User: How does an antibody grip a surface rich in polar side chains, where hydrogen bonds must compete with water and hydrophobic footholds are scattered? My target is an immunoglobulin-like domain-containing protein from Enterococcus, possibly just one domain of it.

Target: MLEAYGAVLPNEYTIGESYITGKYIGGVAKARIAINGTPQALGGTFDSGLFKYYVGANKIKIDDQVTMTAYDINNRVLESNKSIVVRNNKVGEIDG

Starting Fv: VH: QVQLQQSGPGLVKPSQTLSLTCAISGDSISSTGALWNWIRQSPSRGLEWLGRINLGENPINDYALSVKSRITINPDTSKNQFSLQLNSVTPEDTAVYYCARQNTSKKPSIDIWGQGTLVTVSS VL: DIQMTQSPSSLSASVGDRVTITCRASQTIKKVLAWYQQKPGKAPKLLIYAASKLHSGVPSRFSGSGSGTDFTLTISSLQPEDFATYYCQQNAGMPTFGQGTKVEIK

Here is the predicted structure of the unmutated complex.
Amino acid sequence: MLEAYGAVLPNEYTIGESYITGKYIGGVAKARIAINGTPQALGGTFDSGLFKYYVGANKIKIDDQVTMTAYDINNRVLESNKSIVVRNNKVGEIDG
Amino acid sequence: QVQLQQSGPGLVKPSQTLSLTCAISGDSISSTGALWNWIRQSPSRGLEWLGRINLGENPINDYALSVKSRITINPDTSKNQFSLQLNSVTPEDTAVYYCARQNTSKKPSIDIWGQGTLVTVSS
Amino acid sequence: DIQMTQSPSSLSASVGDRVTITCRASQTIKKVLAWYQQKPGKAPKLLIYAASKLHSGVPSRFSGSGSGTDFTLTISSLQPEDFATYYCQQNAGMPTFGQGTKVEIK
């Protein structure tokens, strides 16, 4: 089997959003996040260079370290430990 | 007390498969609060994480990029054990191999280590 | 991958000295860092998790600090049993270790 290549380019994640989103390259078919080192579910939808990974609105807290690992269709790691920037509000959003 | 007891041969010929077993006492291979790791140590590479598993609804079977094409870690729930297989070994794989428990709940850390097994890859 | 770089590689110290070891991550790991002590022929022993929290049974002369990319292990008054090699380890995802710092008797 030829060695596969791939990477994810995650957008910043805003507290309260249901998905982590971003771009990807190469053979990425699945992803998993780790929250403070604890791995979460394997999943995500990867299509046409864009991805969505479901987290739910209440799973990630502002001070959490969040990393993403990218996998191919055979569950082999393509890229590990990609940091996700976590923030409280989107740029320009009014805090009420 | 949680203890990890390693077993397996200490001498392996180049191109063969390195095979080690880690027996768990005082905890369960199926624990939802633990990940079961293999780590090795050599003078030239230092401490190097190889992979980990966890059993559950979201099973984990993660391998380090450096060995992902050659490594397999398998559970044996009936014996409360997990194994390491590393294929196509070379002298560069000579190291002390450790199994280790990673706590994922209140105090997340790799907190329990096996005694270590020196594996020499030589003709 | 997240590279962990320790400094110094070795140091010589006397009983009673204050010893400081540093660890730098190639990208932020916030506080998801552990420190280990290893003596010859033995497995590593956990000292500190979450950058600054002492593992059960670890003497209070050990302390950790830092967040983000720069971390420090301090031994406030070195004891004879503290001559060992110390490793940092990031646990923010798939673990990686520093190369170690050997603390030797002067």

Expert: In general, it buries what nonpolar surface it can and finds partners for the polar groups it covers. All structures and effects of replacements here are computed, not measured. Numbering is sequential along each chain.

User: Is heavy P108T worse at binding than the starting design?

Expert: No, it is predicted to be better, and becomes the current lead. This CDR-H3 proline has no steady target contact, whereas threonine rests against target G37. A glycine leaves its backbone exposed, which plausibly suits a short polar neighbor.

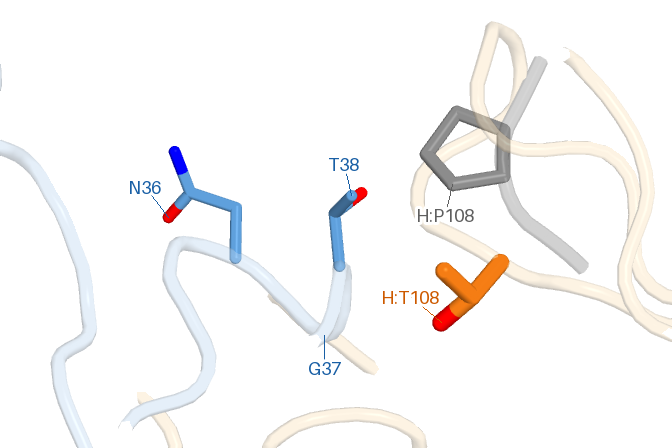
Heavy P108T near target N36, G37 and T38, with the old side chain gray, the new one orange and target residues blue. Throughout, dashed lines are the polar contacts of just the one model drawn; only those that persist from model to model count as bonds in the text.

User: In what direction, if any, would heavy L35P move binding?

Expert: Sharply downward, by prediction. This CDR-H1 leucine makes a nonpolar contact with target P39, and with proline no reliable complex emerges. Proline may shorten the reach or distort the backbone.

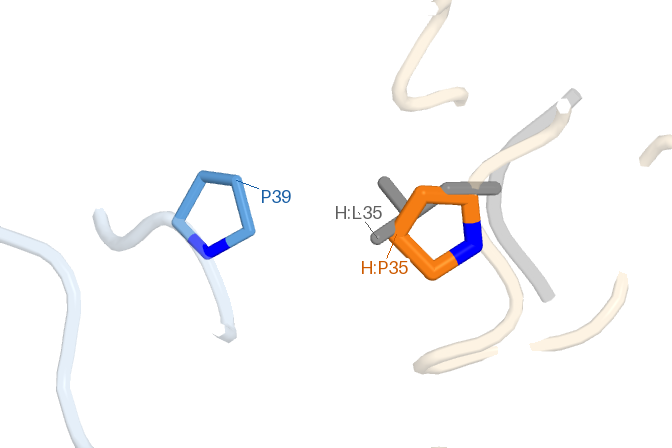
Heavy L35P beside target P39.

User: I'm thinking about light A92H. Worth it?

Expert: Probably not; binding is predicted to fall steeply. The alanine, in CDR-L3, hydrogen-bonds through its backbone to target T67, while the variant cannot be placed with confidence. So close an approach may leave no room for a ring.

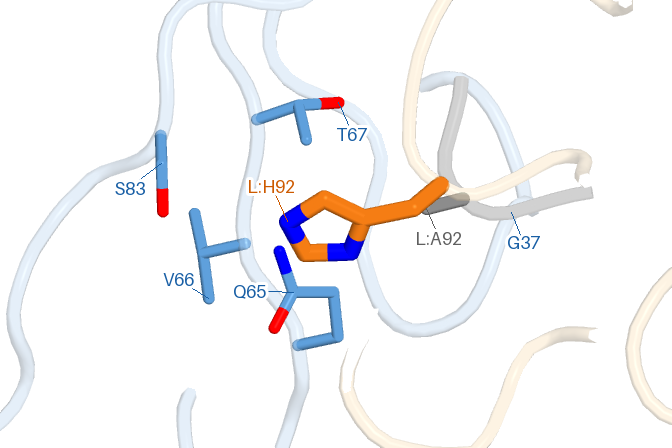
Light A92H laid onto the earlier pose, near target G37, Q65, V66, T67 and S83.

User: Is heavy P59R an improvement or a regression?

Expert: Neither; predicted binding is on par, so proline stays. Both residues bond to target R32 through the CDR-H2 backbone, which may explain the tolerance. Heavy N58 and I60 gain contacts with R32, without evident benefit.

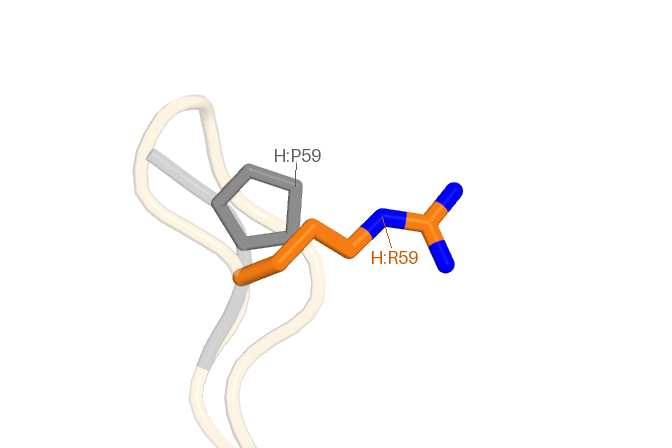
Heavy P59R, with no target residue close enough to draw.

User: Is heavy I60G + heavy Q102R + light A92P worse than the current lead?

Expert: Yes, it is predicted to be far worse. In the lead, heavy I60 lies against target P39, heavy Q102 has no steady contact, and light A92 bonds to target T67. The variant has no dependable pose. Glycine removes a hydrophobic side chain and proline a backbone NH, but this round cannot apportion blame.

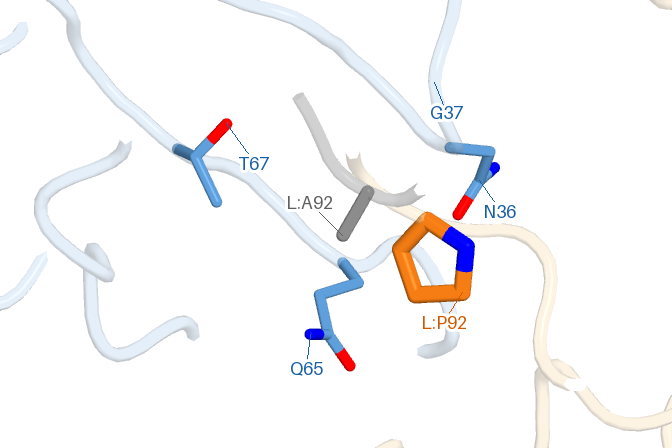
Light A92P near target N36, G37, Q65 and T67.

User: Which way would heavy T104Y + light I29A + light A92L move binding?

Expert: Far downward in the prediction. Heavy T104 and light I29 only graze target T38 and Q65 respectively, and the variant's contacts are uncertain. Leucine might crowd the approach of light 92 to target T67, though either other replacement could be responsible.

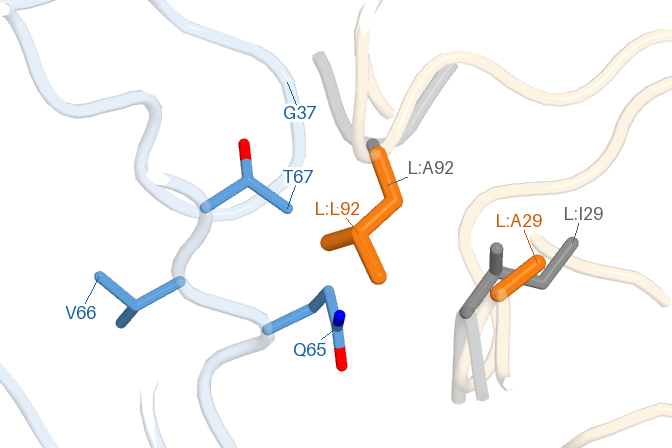
Light A92L + I29A laid onto the earlier pose, near target G37, Q65, V66 and T67.

User: Is heavy N58R + light T28Y + light M94A worth trying?

Expert: Probably not; a large loss is expected. Heavy N58 lies against target Q40 and A41, the light T28 backbone bonds to target Q65, and light M94 covers target T69, V77 and S80. Alanine would probably uncover that patch, but with combined changes and no trustworthy pose, the cause stays open.

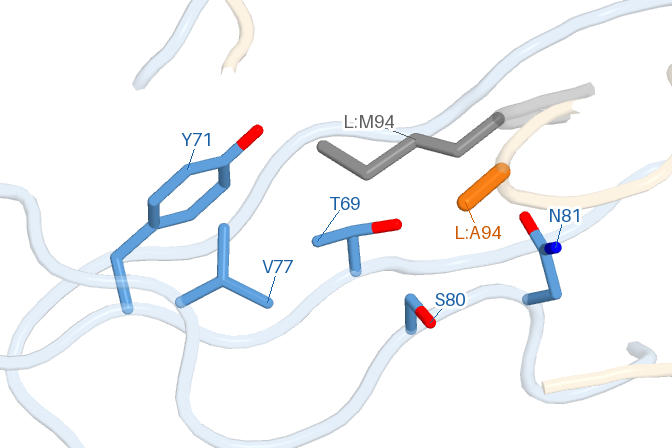
Light M94A laid onto the earlier pose, near target T69, Y71, V77, S80 and N81.

User: Is heavy L35F an improvement or a regression?

Expert: A large predicted regression. Leucine's contact with target P39 gives way to an unresolved binding mode. Phenylalanine is also hydrophobic, so shape seems to matter here.

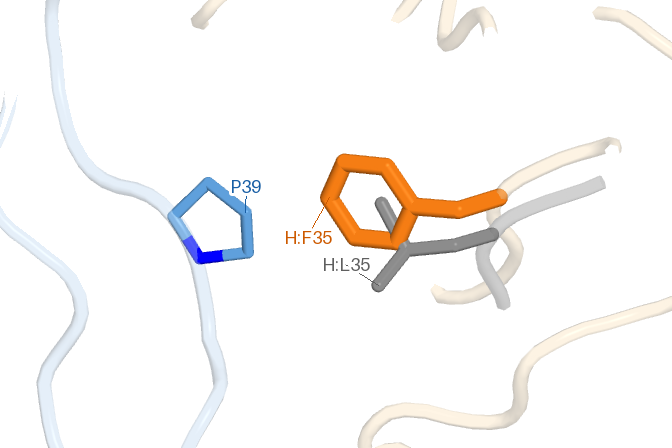
Heavy L35F beside target P39.

User: Is heavy L35Y worse than the current lead?

Expert: Yes, modelled binding is worse, so leucine stays. Tyrosine still meets target P39, and heavy I60 gains contact with target R32. Leucine may simply fit better, but the contacts explain neither the loss nor why it is milder than with phenylalanine.

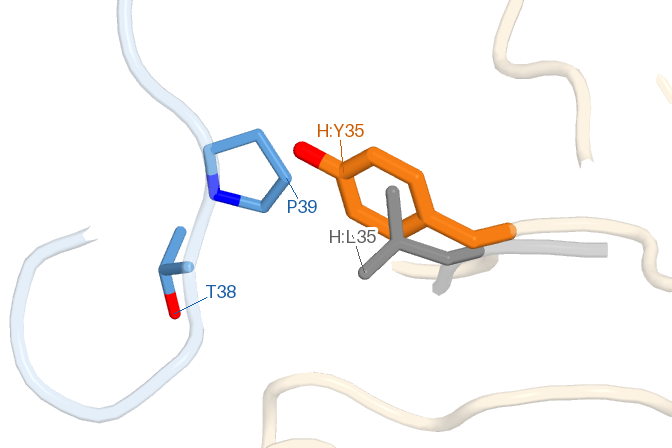
Heavy L35Y beside target T38 and P39.

User: In what direction would light N91R move binding?

Expert: Steeply downward, as computed. This CDR-L3 asparagine just brushes target N36 and G37, and arginine yields no convincing complex. A long, charged side chain may be hard to accommodate there.

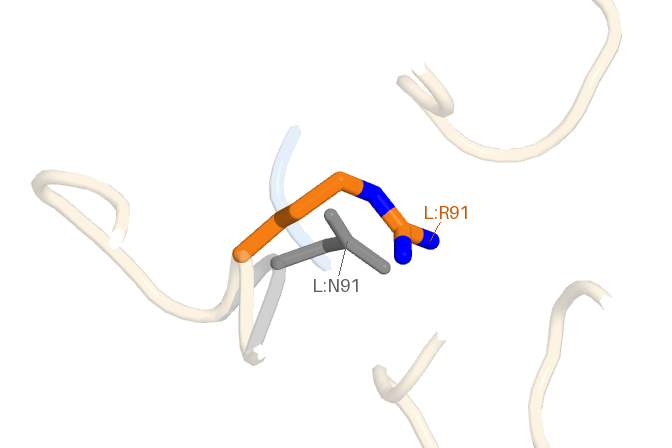
Light N91R, with no target residue close enough to draw.

User: How about light M94W? Worth it?

Expert: Probably, yes. A gain is predicted, and it joins the current lead. Tryptophan keeps this CDR-L3 position against target V77 and S80 but gives up T69 and the backbone bond to N81. Heavy T104 now presses on target T38, and heavy T108 bonds to the target N36 backbone. Meanwhile, heavy D62 loses its salt bridge to target R32 and its bond to Y71, and heavy L65 leaves target V77. The broad ring may shift the antibody, trading framework contacts for CDR-H3 contacts.

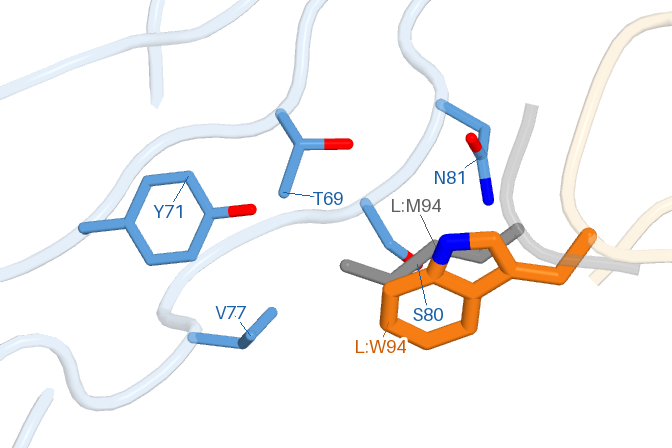
Light M94W near target T69, Y71, V77, S80 and N81.

User: Is heavy I60F + K107R + T108P an improvement or a regression?

Expert: A predicted regression. Phenylalanine adds target R32 to its P39 contact, but heavy P59 loses its bond to R32. Arginine drops lysine's contact with target N36, and proline surrenders threonine's hold on target N36, G37 and T38. Given the first round, restoring proline probably contributes.

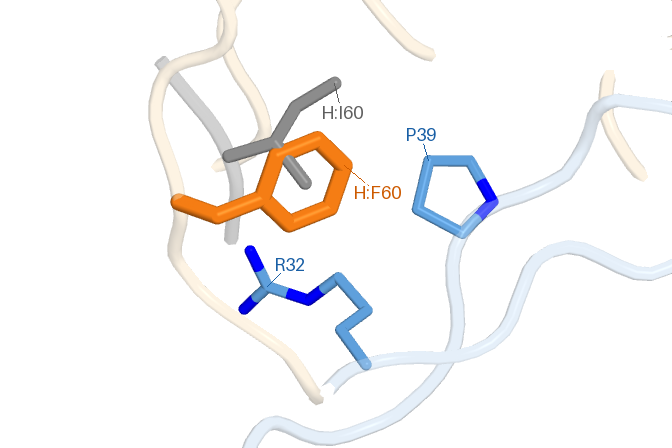
Heavy I60F beside target R32 and P39.

User: Is light N91D worse than the current lead?

Expert: Yes, much worse by prediction. Asparagine skims target N36 and G37, whereas aspartate leaves the pose undetermined. The two are similar in size and arginine also fares badly, suggesting that either charge is unwelcome.

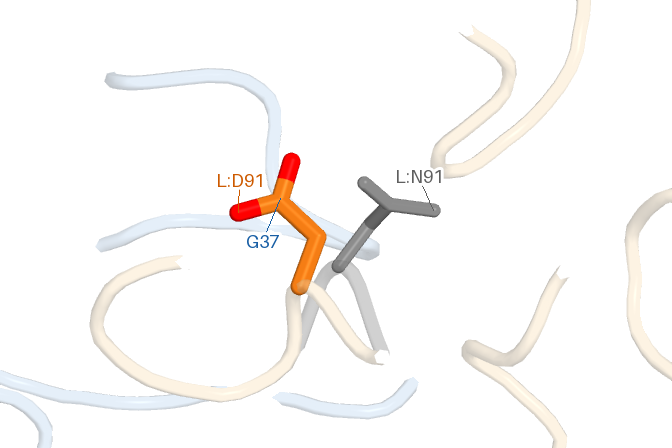
Light N91D laid onto the earlier pose, near target G37.

User: Where would light I29L + K30H + N91S move binding?

Expert: Upward, by prediction, and all three carry forward. In CDR-L1, histidine keeps lysine's packing against target D64 and Q65 and its bond to the D64 backbone. It loses a bond to the target I62 backbone but adds one from its own backbone to Q65. Light L29 still only grazes target Q65, as the small, neutral light S91 does N36 and G37. Light W94 gains a bond to target S80 and leaves V77, while light A92 loses its bond to target T67. No single replacement can claim the gain.

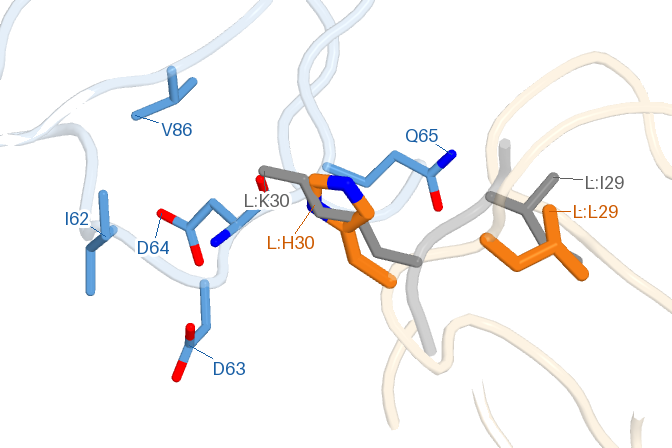
Light K30H + I29L near target I62, D63, D64, Q65 and V86.

User: I'm considering heavy N58H + light T28W + light G93R. Worth it?

Expert: Probably not; predicted binding drops greatly. Histidine and tryptophan keep their predecessors' contacts. Arginine reaches target S80 and N81, where glycine hardly meets N81, but light W94 loses its S80 bond and N81 contact. Light H30 also loses its bond to target D64. Arginine may compete with W94, though its effect is not isolated.

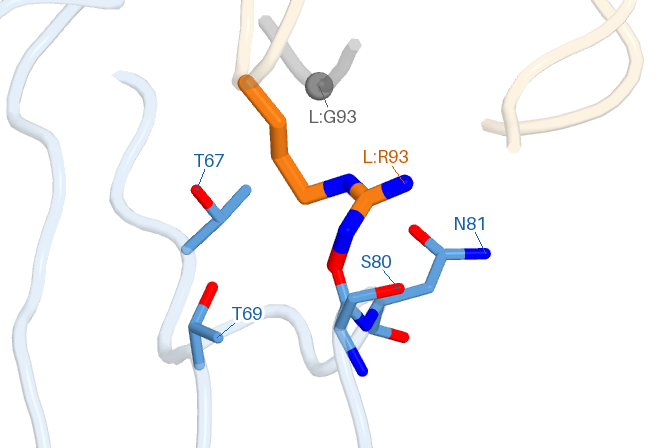
Light G93R near target T67, T69, S80 and N81.

User: Is light W94Y an improvement or a regression?

Expert: Neither; it is modelled as on par, so tryptophan stays. Tyrosine lies against target S80 without the hydrogen bond or the N81 contact, suggesting that aromatic coverage matters more than either.

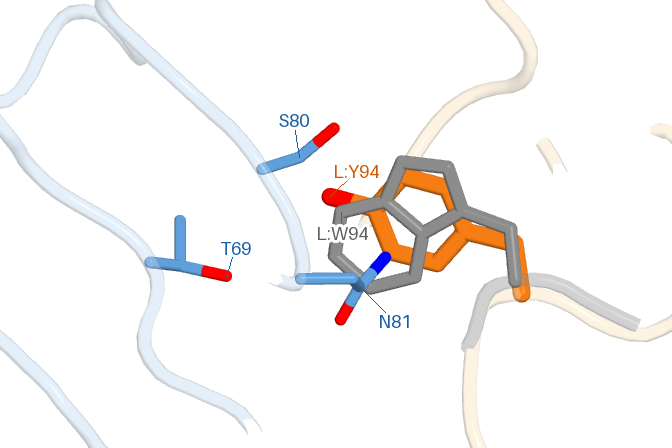
Light W94Y near target T69, S80 and N81.

User: Which design comes out best, and what does this target want?

Expert: The best carries heavy P108T and light I29L + K30H + N91S + M94W. It is predicted to bind far better than the start, with a confidently modelled interface.

Final Fv: VH: QVQLQQSGPGLVKPSQTLSLTCAISGDSISSTGALWNWIRQSPSRGLEWLGRINLGENPINDYALSVKSRITINPDTSKNQFSLQLNSVTPEDTAVYYCARQNTSKKTSIDIWGQGTLVTVSS VL: DIQMTQSPSSLSASVGDRVTITCRASQTLHKVLAWYQQKPGKAPKLLIYAASKLHSGVPSRFSGSGSGTDFTLTISSLQPEDFATYYCQQSAGWPTFGQGTKVEIK

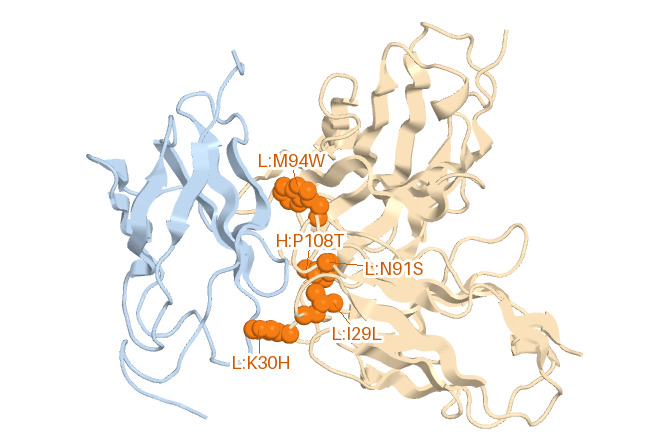
The whole final complex, with the target pale blue, the binder pale orange and side chains that differ from the start as orange spheres.

The predictions favor aliphatic heavy L35 and I60 around target P39, and a short polar threonine at heavy 108 against target N36 to T38, supported by heavy T104 and K107. Heavy 59 holds target R32 through its backbone and accepts proline or arginine. On the light chain, they favor an aromatic ring at 94 over target S80, alanine at 92 and a small neutral residue at 91, with H30 and the T28 backbone engaging the target's D64 and Q65 loop. They argue against proline or aromatic rings at heavy 35, proline at heavy 108, charge at light 91 and bulk at light 92.